# Fitting a nanobody to a helix and a strand edge

How does a binder cover greasy side chains without stranding the charges and backbone groups around them? That is the problem on UPF0102 protein EYC71_09115, from Gammaproteobacteria, where our site spans a helix, loops and a strand edge. Every structure and binding effect here is a model's prediction, not an experimental finding.

The target: MQVMRSSGSLFENIALAHVKAQGLSLLERNFNCRFGEIDLILREGNVVVFLEVRYRKSQAFGGAMQSIGSHKRERLLKAASLFLQSRPEFARNACRFDVMAIAGSAQQPDINWQRNAFEAC

The starting nanobody, our first baseline: QVQLVETGGGLVQPGGSLKLSCAASGSYSSILNAGWYRQAPGKQRELVATMFSSSDTDSEDSVKGRFTISRDNAKNTVYLQMNSLKPEDTAVYYCNALIRGRGMRFYWGQGTQVTVSS

Co-folded model of the target and the binder:
Amino acid sequence: MQVMRSSGSLFENIALAHVKAQGLSLLERNFNCRFGEIDLILREGNVVVFLEVRYRKSQAFGGAMQSIGSHKRERLLKAASLFLQSRPEFARNACRFDVMAIAGSAQQPDINWQRNAFEAC
Amino acid sequence: QVQLVETGGGLVQPGGSLKLSCAASGSYSSILNAGWYRQAPGKQRELVATMFSSSDTDSEDSVKGRFTISRDNAKNTVYLQMNSLKPEDTAVYYCNALIRGRGMRFYWGQGTQVTVSS
């Protein structure tokens, strides 16, 4: 029996299509390091965008619409530093951290894209 | 514009100590994350120690108990105290910081050489 990988998850693909429609381009997906994982790494002009994708069948009770907790923020910051270290062509670019909350079904997704999620905190 | 400058590197014998300094200058509103990275010859740059806030720090297992990251906000300076140095600590040490100004941006210093040999 083969183990199915989670790469290219349905909702991650929905998120990627959405941000591409808004003019962003993909730099890397599923960047993994010892500190954590970044779902999508994108470029908007001269800004590197680190995007966390969250899915909940119900948005009614917090979850993906809430701010990122301090432990997750720390992990994302460490991972982003390592990504930029490994890609010196982007090391001096501005960056930001976004959260995309997806609810509903794949056919009728309810997308909430929170830009600069860390800046709001 | 923010600038990071590392100082305090040099040649030291095994078992010795050094204190690295990373001075942040320029116009910014807050430092969100600071860290020390190192790159030994022929190796990839690796995280050594990080500081998320003035009281929240972390360091790599290989340097835990020997290296301490700290910060002086009045001087806008981040430090790495390195004790019980070993030859395998030989590397160029870089300061890195995520800084909020008009937006968020990572800054890197130019690096300072640390050489541990008898």

Numbering is sequential along each chain, and edits always belong to the binder.

## 1. Positions 33 and 105

Our first annotation, for p.Asn33Phe/p.Arg105Gln, reads: probably a worse binder, by prediction. In the baseline, CDR1's Asn33 grazes target Leu77, while CDR3's Arg105 hydrogen-bonds to the target's Arg92 backbone and rests on Ala94. The mutant has no reliable pose, so contacts cannot explain the decline.

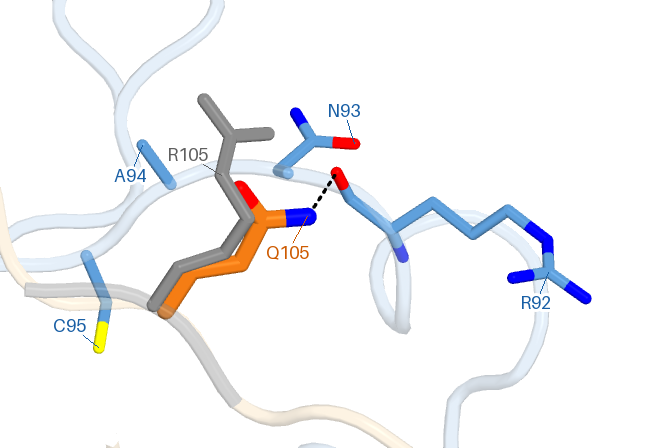
The p.Arg105Gln edit near target Arg92 and Ala94, with the old side chain gray, the new one orange and target residues blue. In every panel, a dashed line is a polar contact in that particular model; only those that persist from model to model count as bonds in the text.

## 2. Positions 56 and 104

Introduce p.Asp56Pro/p.Met104Leu and you get a predicted improvement in binding. Position 56, in CDR2, makes no lasting contact either way. CDR3's Leu104 keeps the backbone hydrogen bond with target Cys95 and packs there, whereas methionine reached Phe97 and Phe118. Binder Arg100 also gains a salt bridge to target Glu119, which may contribute. This becomes the baseline.

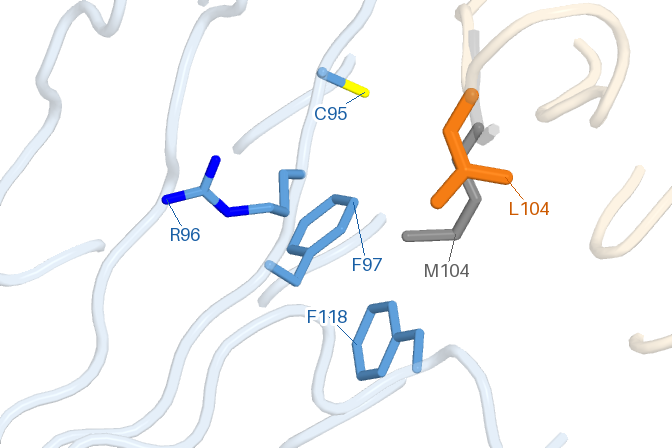
The p.Met104Leu edit beside target Cys95, Phe97 and Phe118.

## 3. Positions 98 and 104

Let's talk about p.Leu98Tyr/p.Leu104Val. It is predicted to hurt binding badly. CDR3's Leu98 only brushes target Leu77, Cys95 and Phe97, and the mutant finds no convincing pose. Tyrosine may crowd that space, or valine's shorter, branched side chain may fit poorly against Cys95.

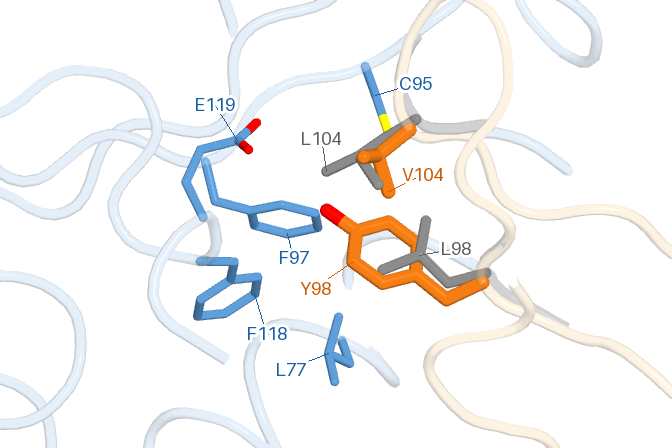
The p.Leu98Tyr/p.Leu104Val mutant laid onto the baseline pose, near target Leu77, Cys95 and Phe97.

## 4. Positions 55 and 56

Introducing p.Ser55Gly/p.Pro56Asn decreases predicted affinity. Neither original residue holds the target, so lost contacts don't explain the now uncertain pose. Adding glycine and removing proline might loosen CDR2.

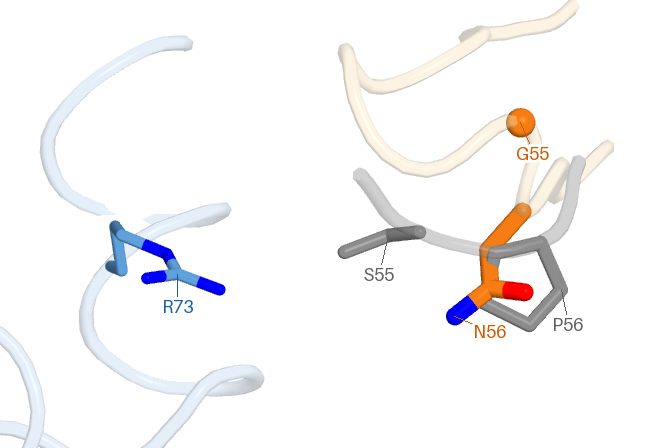
The p.Ser55Gly/p.Pro56Asn mutant laid onto the baseline pose, near target Arg73.

## 5. Positions 96 and 106

The pair p.Asn96Leu/p.Phe106Ile greatly weakens modelled binding. In the baseline's CDR3, Asn96 just reaches target Ser81, while Phe106 nestles among Leu77, Ala80, Ser81, Leu84, Cys95 and Phe97. No dependable pose emerges. Isoleucine may not fill the ring's space, and leucine cannot offer Ser81 a polar partner.

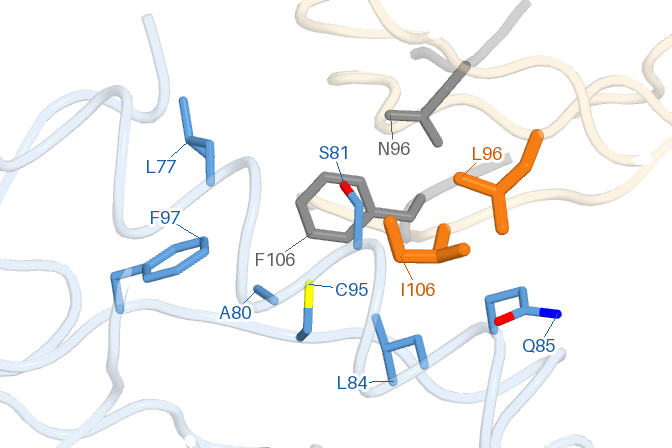
The p.Asn96Leu/p.Phe106Ile edits among target Leu77, Ser81, Leu84 and Phe97.

## 6. Positions 55 and 100

Here p.Ser55Thr/p.Arg100Gly lowers predicted binding. Ser55 has no stable contact to lose, but glycine cannot replace Arg100's salt bridge to target Glu119. That is a plausible cause, though the mutant's placement is unresolved.

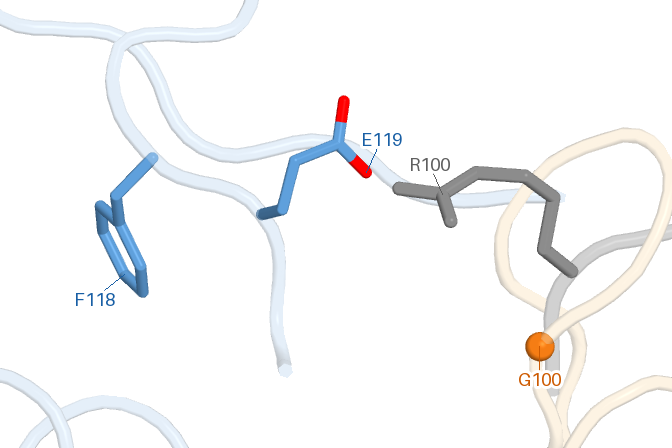
The p.Arg100Gly edit near target Phe118 and Glu119.

## 7. Positions 52 and 105

We annotate p.Phe52Lys/p.Arg105Ser as probably a much worse binder, on the computed evidence. CDR2's Phe52 lies against Glu74 and Leu77 on the target helix, and Arg105 bonds to the target's Arg92 backbone. With no trustworthy pose, we can only infer that lysine covers the leucine poorly or that serine falls short of the loop.

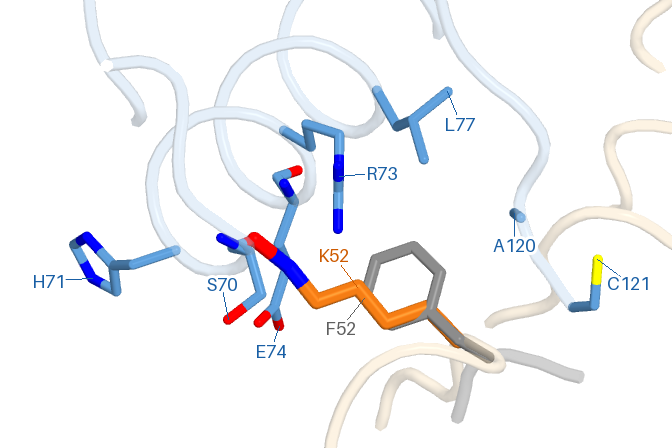
The p.Phe52Lys edit near target Glu74 and Leu77.

## 8. Positions 100 and 106

Introduce p.Arg100Leu/p.Phe106Val and you get a predicted decline. Leucine removes the charge that pairs with target Glu119, and valine shrinks the side chain wedged between the target's helix and strand. Either could explain why the mutant has no settled pose.

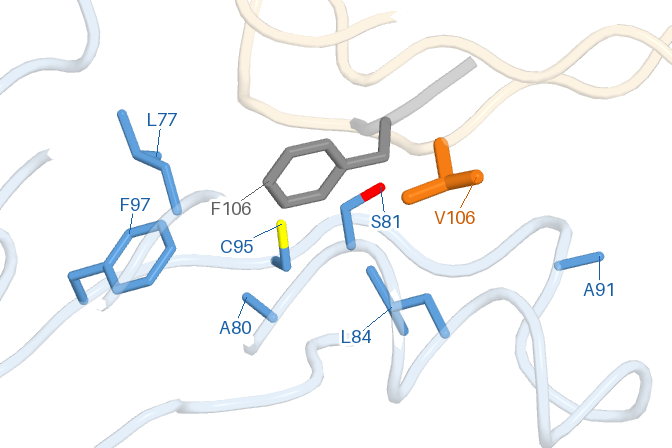
The p.Phe106Val edit among target Leu77, Leu84, Cys95 and Phe97.

## 9. Positions 33 and 106

Let's talk about p.Asn33Gly/p.Phe106Gln. It hurts modelled binding. Gly33 loses asparagine's contact with target Leu77, and Gln106 keeps only Leu84 from the ring's cluster of neighbors. The binder shifts, bringing framework Tyr37 against target Gln85. A polar amide seems a poor match for this largely nonpolar hollow, though glycine may share the blame.

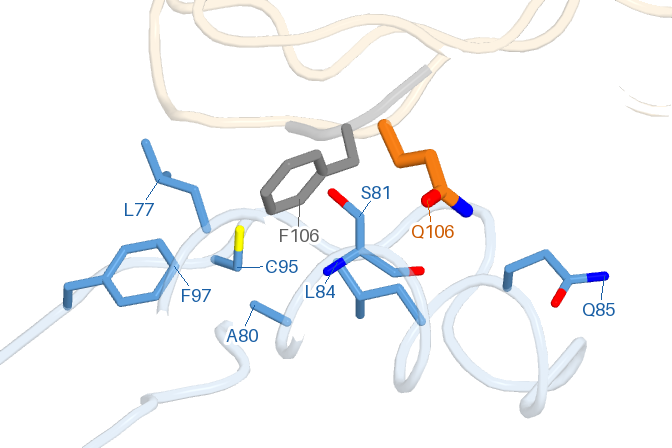
The p.Phe106Gln edit near target Leu77, Leu84 and Phe97.

## 10. Positions 33 and 56

Introducing p.Asn33Phe/p.Pro56His increases predicted affinity. Asn33 meets only target Leu77, but Phe33 extends to Lys78, whose long hydrocarbon stem can suit a ring. His56 lightly touches target Glu74, where proline had no steady partner. Either edit may help, and both enter the baseline.

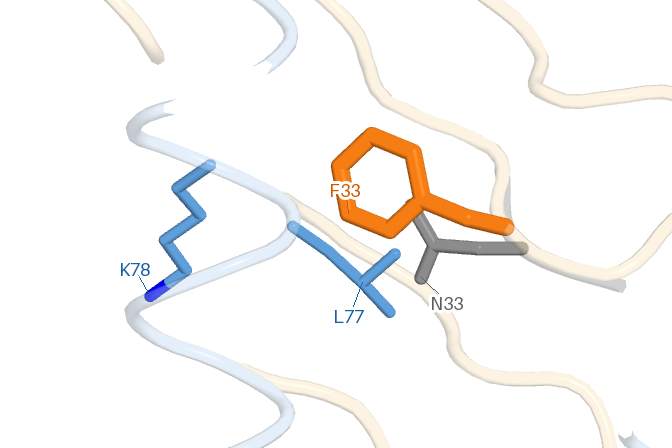
The p.Asn33Phe edit beside target Leu77 and Lys78.

## 11. Positions 33 and 100

The pair p.Phe33Glu/p.Arg100Ala sharply weakens computed binding, leaving no credible pose. Glutamate might seem a partner for target Lys78, but it replaces a ring covering Leu77 with a charge. Alanine also forfeits the salt bridge to target Glu119, so both edits are suspects.

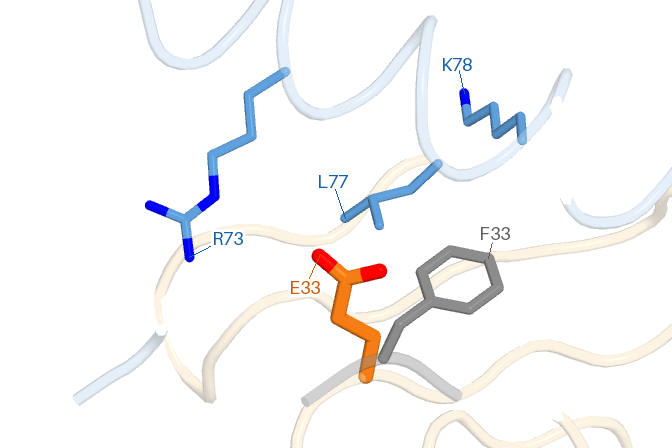
The p.Phe33Glu edit laid onto the baseline pose, near target Leu77 and Lys78.

## 12. Positions 50 and 104

Here p.Thr50Glu/p.Leu104Glu lowers predicted binding steeply. CDR2's Thr50 rests on target Lys78, and Leu104 on Cys95 and Phe97. The mutant cannot be placed with confidence. Burying a carboxylate against that nonpolar strand is likely costly, and Glu50 may repel nearby binder Asp58, which already pairs with Lys78 in the starting design.

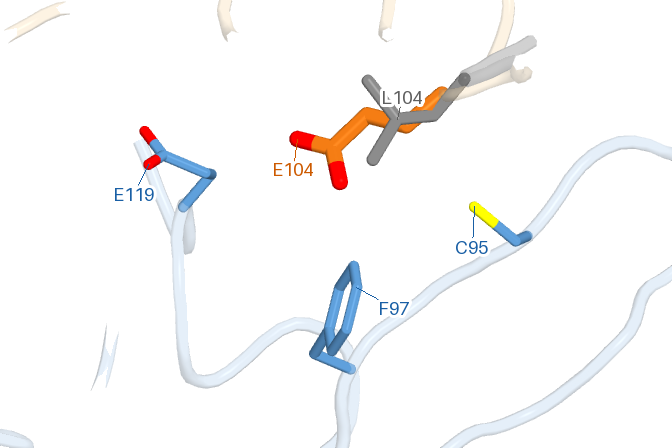
The p.Leu104Glu edit near target Cys95, Phe97 and Glu119.

## 13. Positions 33 and 106

The annotation for p.Phe33Arg/p.Phe106Tyr is probably a far worse binder, again by prediction. Arginine brings positive charge toward target Lys78, where the ring packs, while tyrosine adds a hydroxyl among target Ala80, Leu84 and Phe97. No firm pose results, so we cannot say whether tyrosine alone is tolerated.

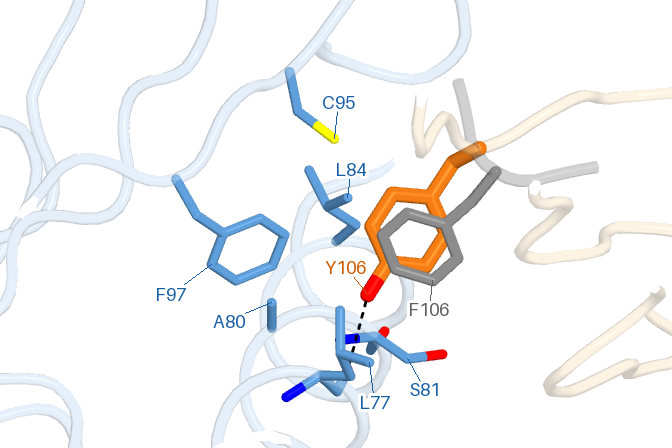
The p.Phe106Tyr edit among target Ala80, Leu84, Cys95 and Phe97.

## 14. Positions 30 and 103

Introduce p.Ser30Thr/p.Gly103Tyr and you get better predicted binding. Position 30, in CDR1, stays clear of the target. In CDR3, Tyr103 leans on target Ala94, which glycine only skims, and framework Tyr37 gains a hydrogen bond to the target's Leu82 backbone. The added surface plausibly helps, though the edits are not separated. We carry both forward.

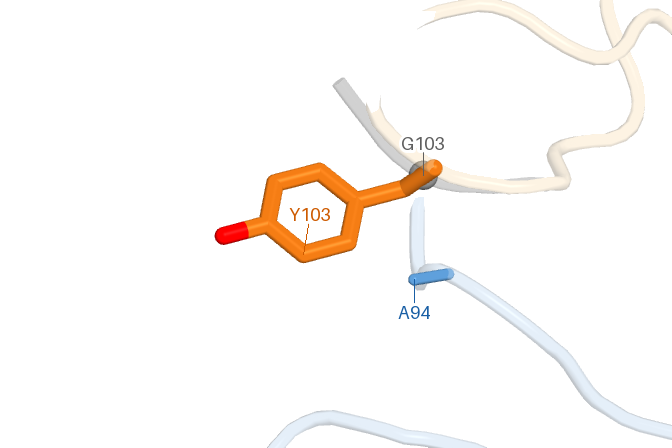
The p.Gly103Tyr edit beside target Ala94.

## 15. Positions 29 and 105

Let's talk about p.Ser29Leu/p.Arg105Gln. It is predicted to help binding. CDR1's position 29 remains out of contact. Gln105 preserves arginine's hydrogen bond to the target's Arg92 backbone and its packing on Asn93 and Ala94, so contacts don't explain the gain. Mutant 1 carries both Phe33 and Gln105 yet fares worse, suggesting that context matters. This is our new baseline.

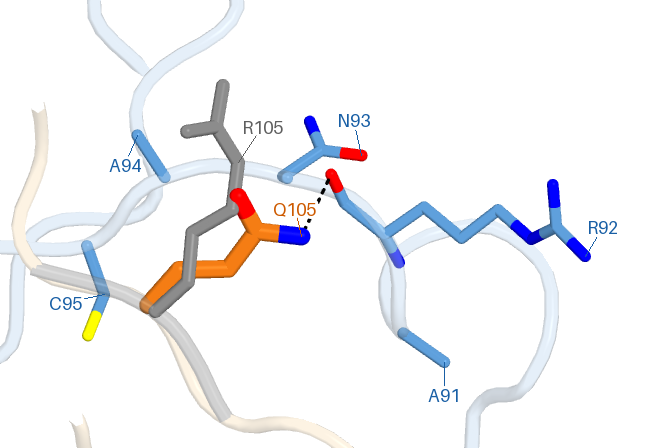
The p.Arg105Gln edit beside target Arg92, Asn93 and Ala94.

## 16. Positions 34 and 102

Introducing p.Ala34Thr/p.Arg102Ser leaves predicted affinity about unchanged. Neither position 34 in CDR1 nor 102 in CDR3 engages the target steadily, before or after. The baseline stays.

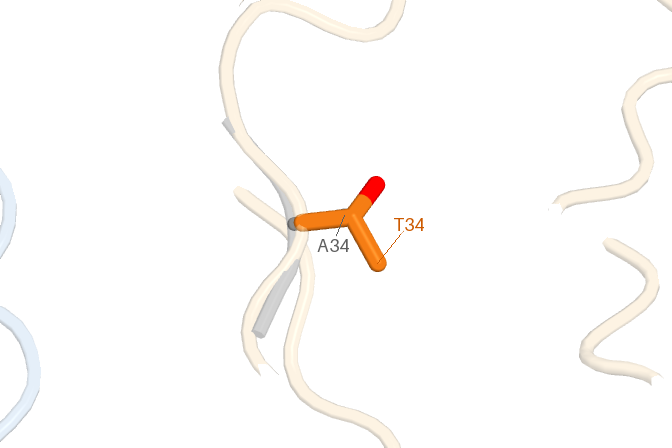
The p.Ala34Thr edit, with no target residue close enough to draw.

## What this target wants

Mutant 15 is the best overall, predicted to bind far better than the start, with a confidently modelled interface. It carries p.Ser29Leu/p.Ser30Thr/p.Asn33Phe/p.Asp56His/p.Gly103Tyr/p.Met104Leu/p.Arg105Gln.

Its sequence: QVQLVETGGGLVQPGGSLKLSCAASGSYLTILFAGWYRQAPGKQRELVATMFSSSHTDSEDSVKGRFTISRDNAKNTVYLQMNSLKPEDTAVYYCNALIRGRYLQFYWGQGTQVTVSS

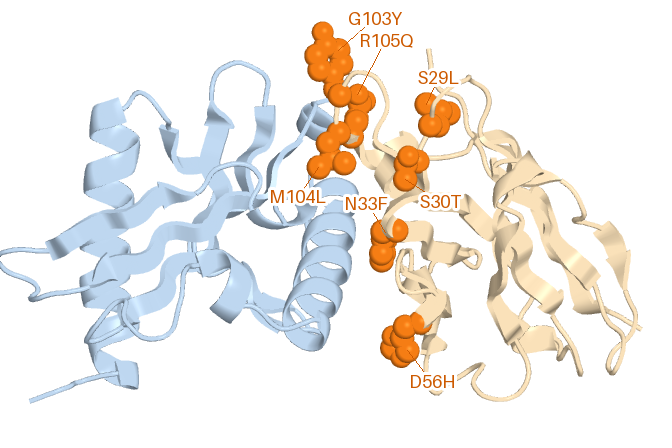
The final complex, with the target pale blue, the binder pale orange and side chains that differ from the start as orange spheres.

The predictions favor a nonpolar center. Binder Phe106 sits between helix and strand, Phe33 and Phe52 cover target Leu77 and Lys78, and Leu104 packs on Cys95 and Phe97 while pairing backbones with Cys95.

Around it they favor matched polar partners: binder Arg100 with target Glu119, Asp58 with Lys78, Glu60 with Arg34, His56 with Glu74, Asn96 and Tyr37 with Ser81, and Gln105 with the Arg92 backbone. The framework adds packing, with Leu47 on target Phe35, and Arg45 and Trp108 on Gln85.

Because the edits come in pairs, individual blame is uncertain. Still, the predictions argue against shrinking Phe106 or making it polar, removing Arg100's charge, or placing charges at binder positions 33, 50, 52 and 104.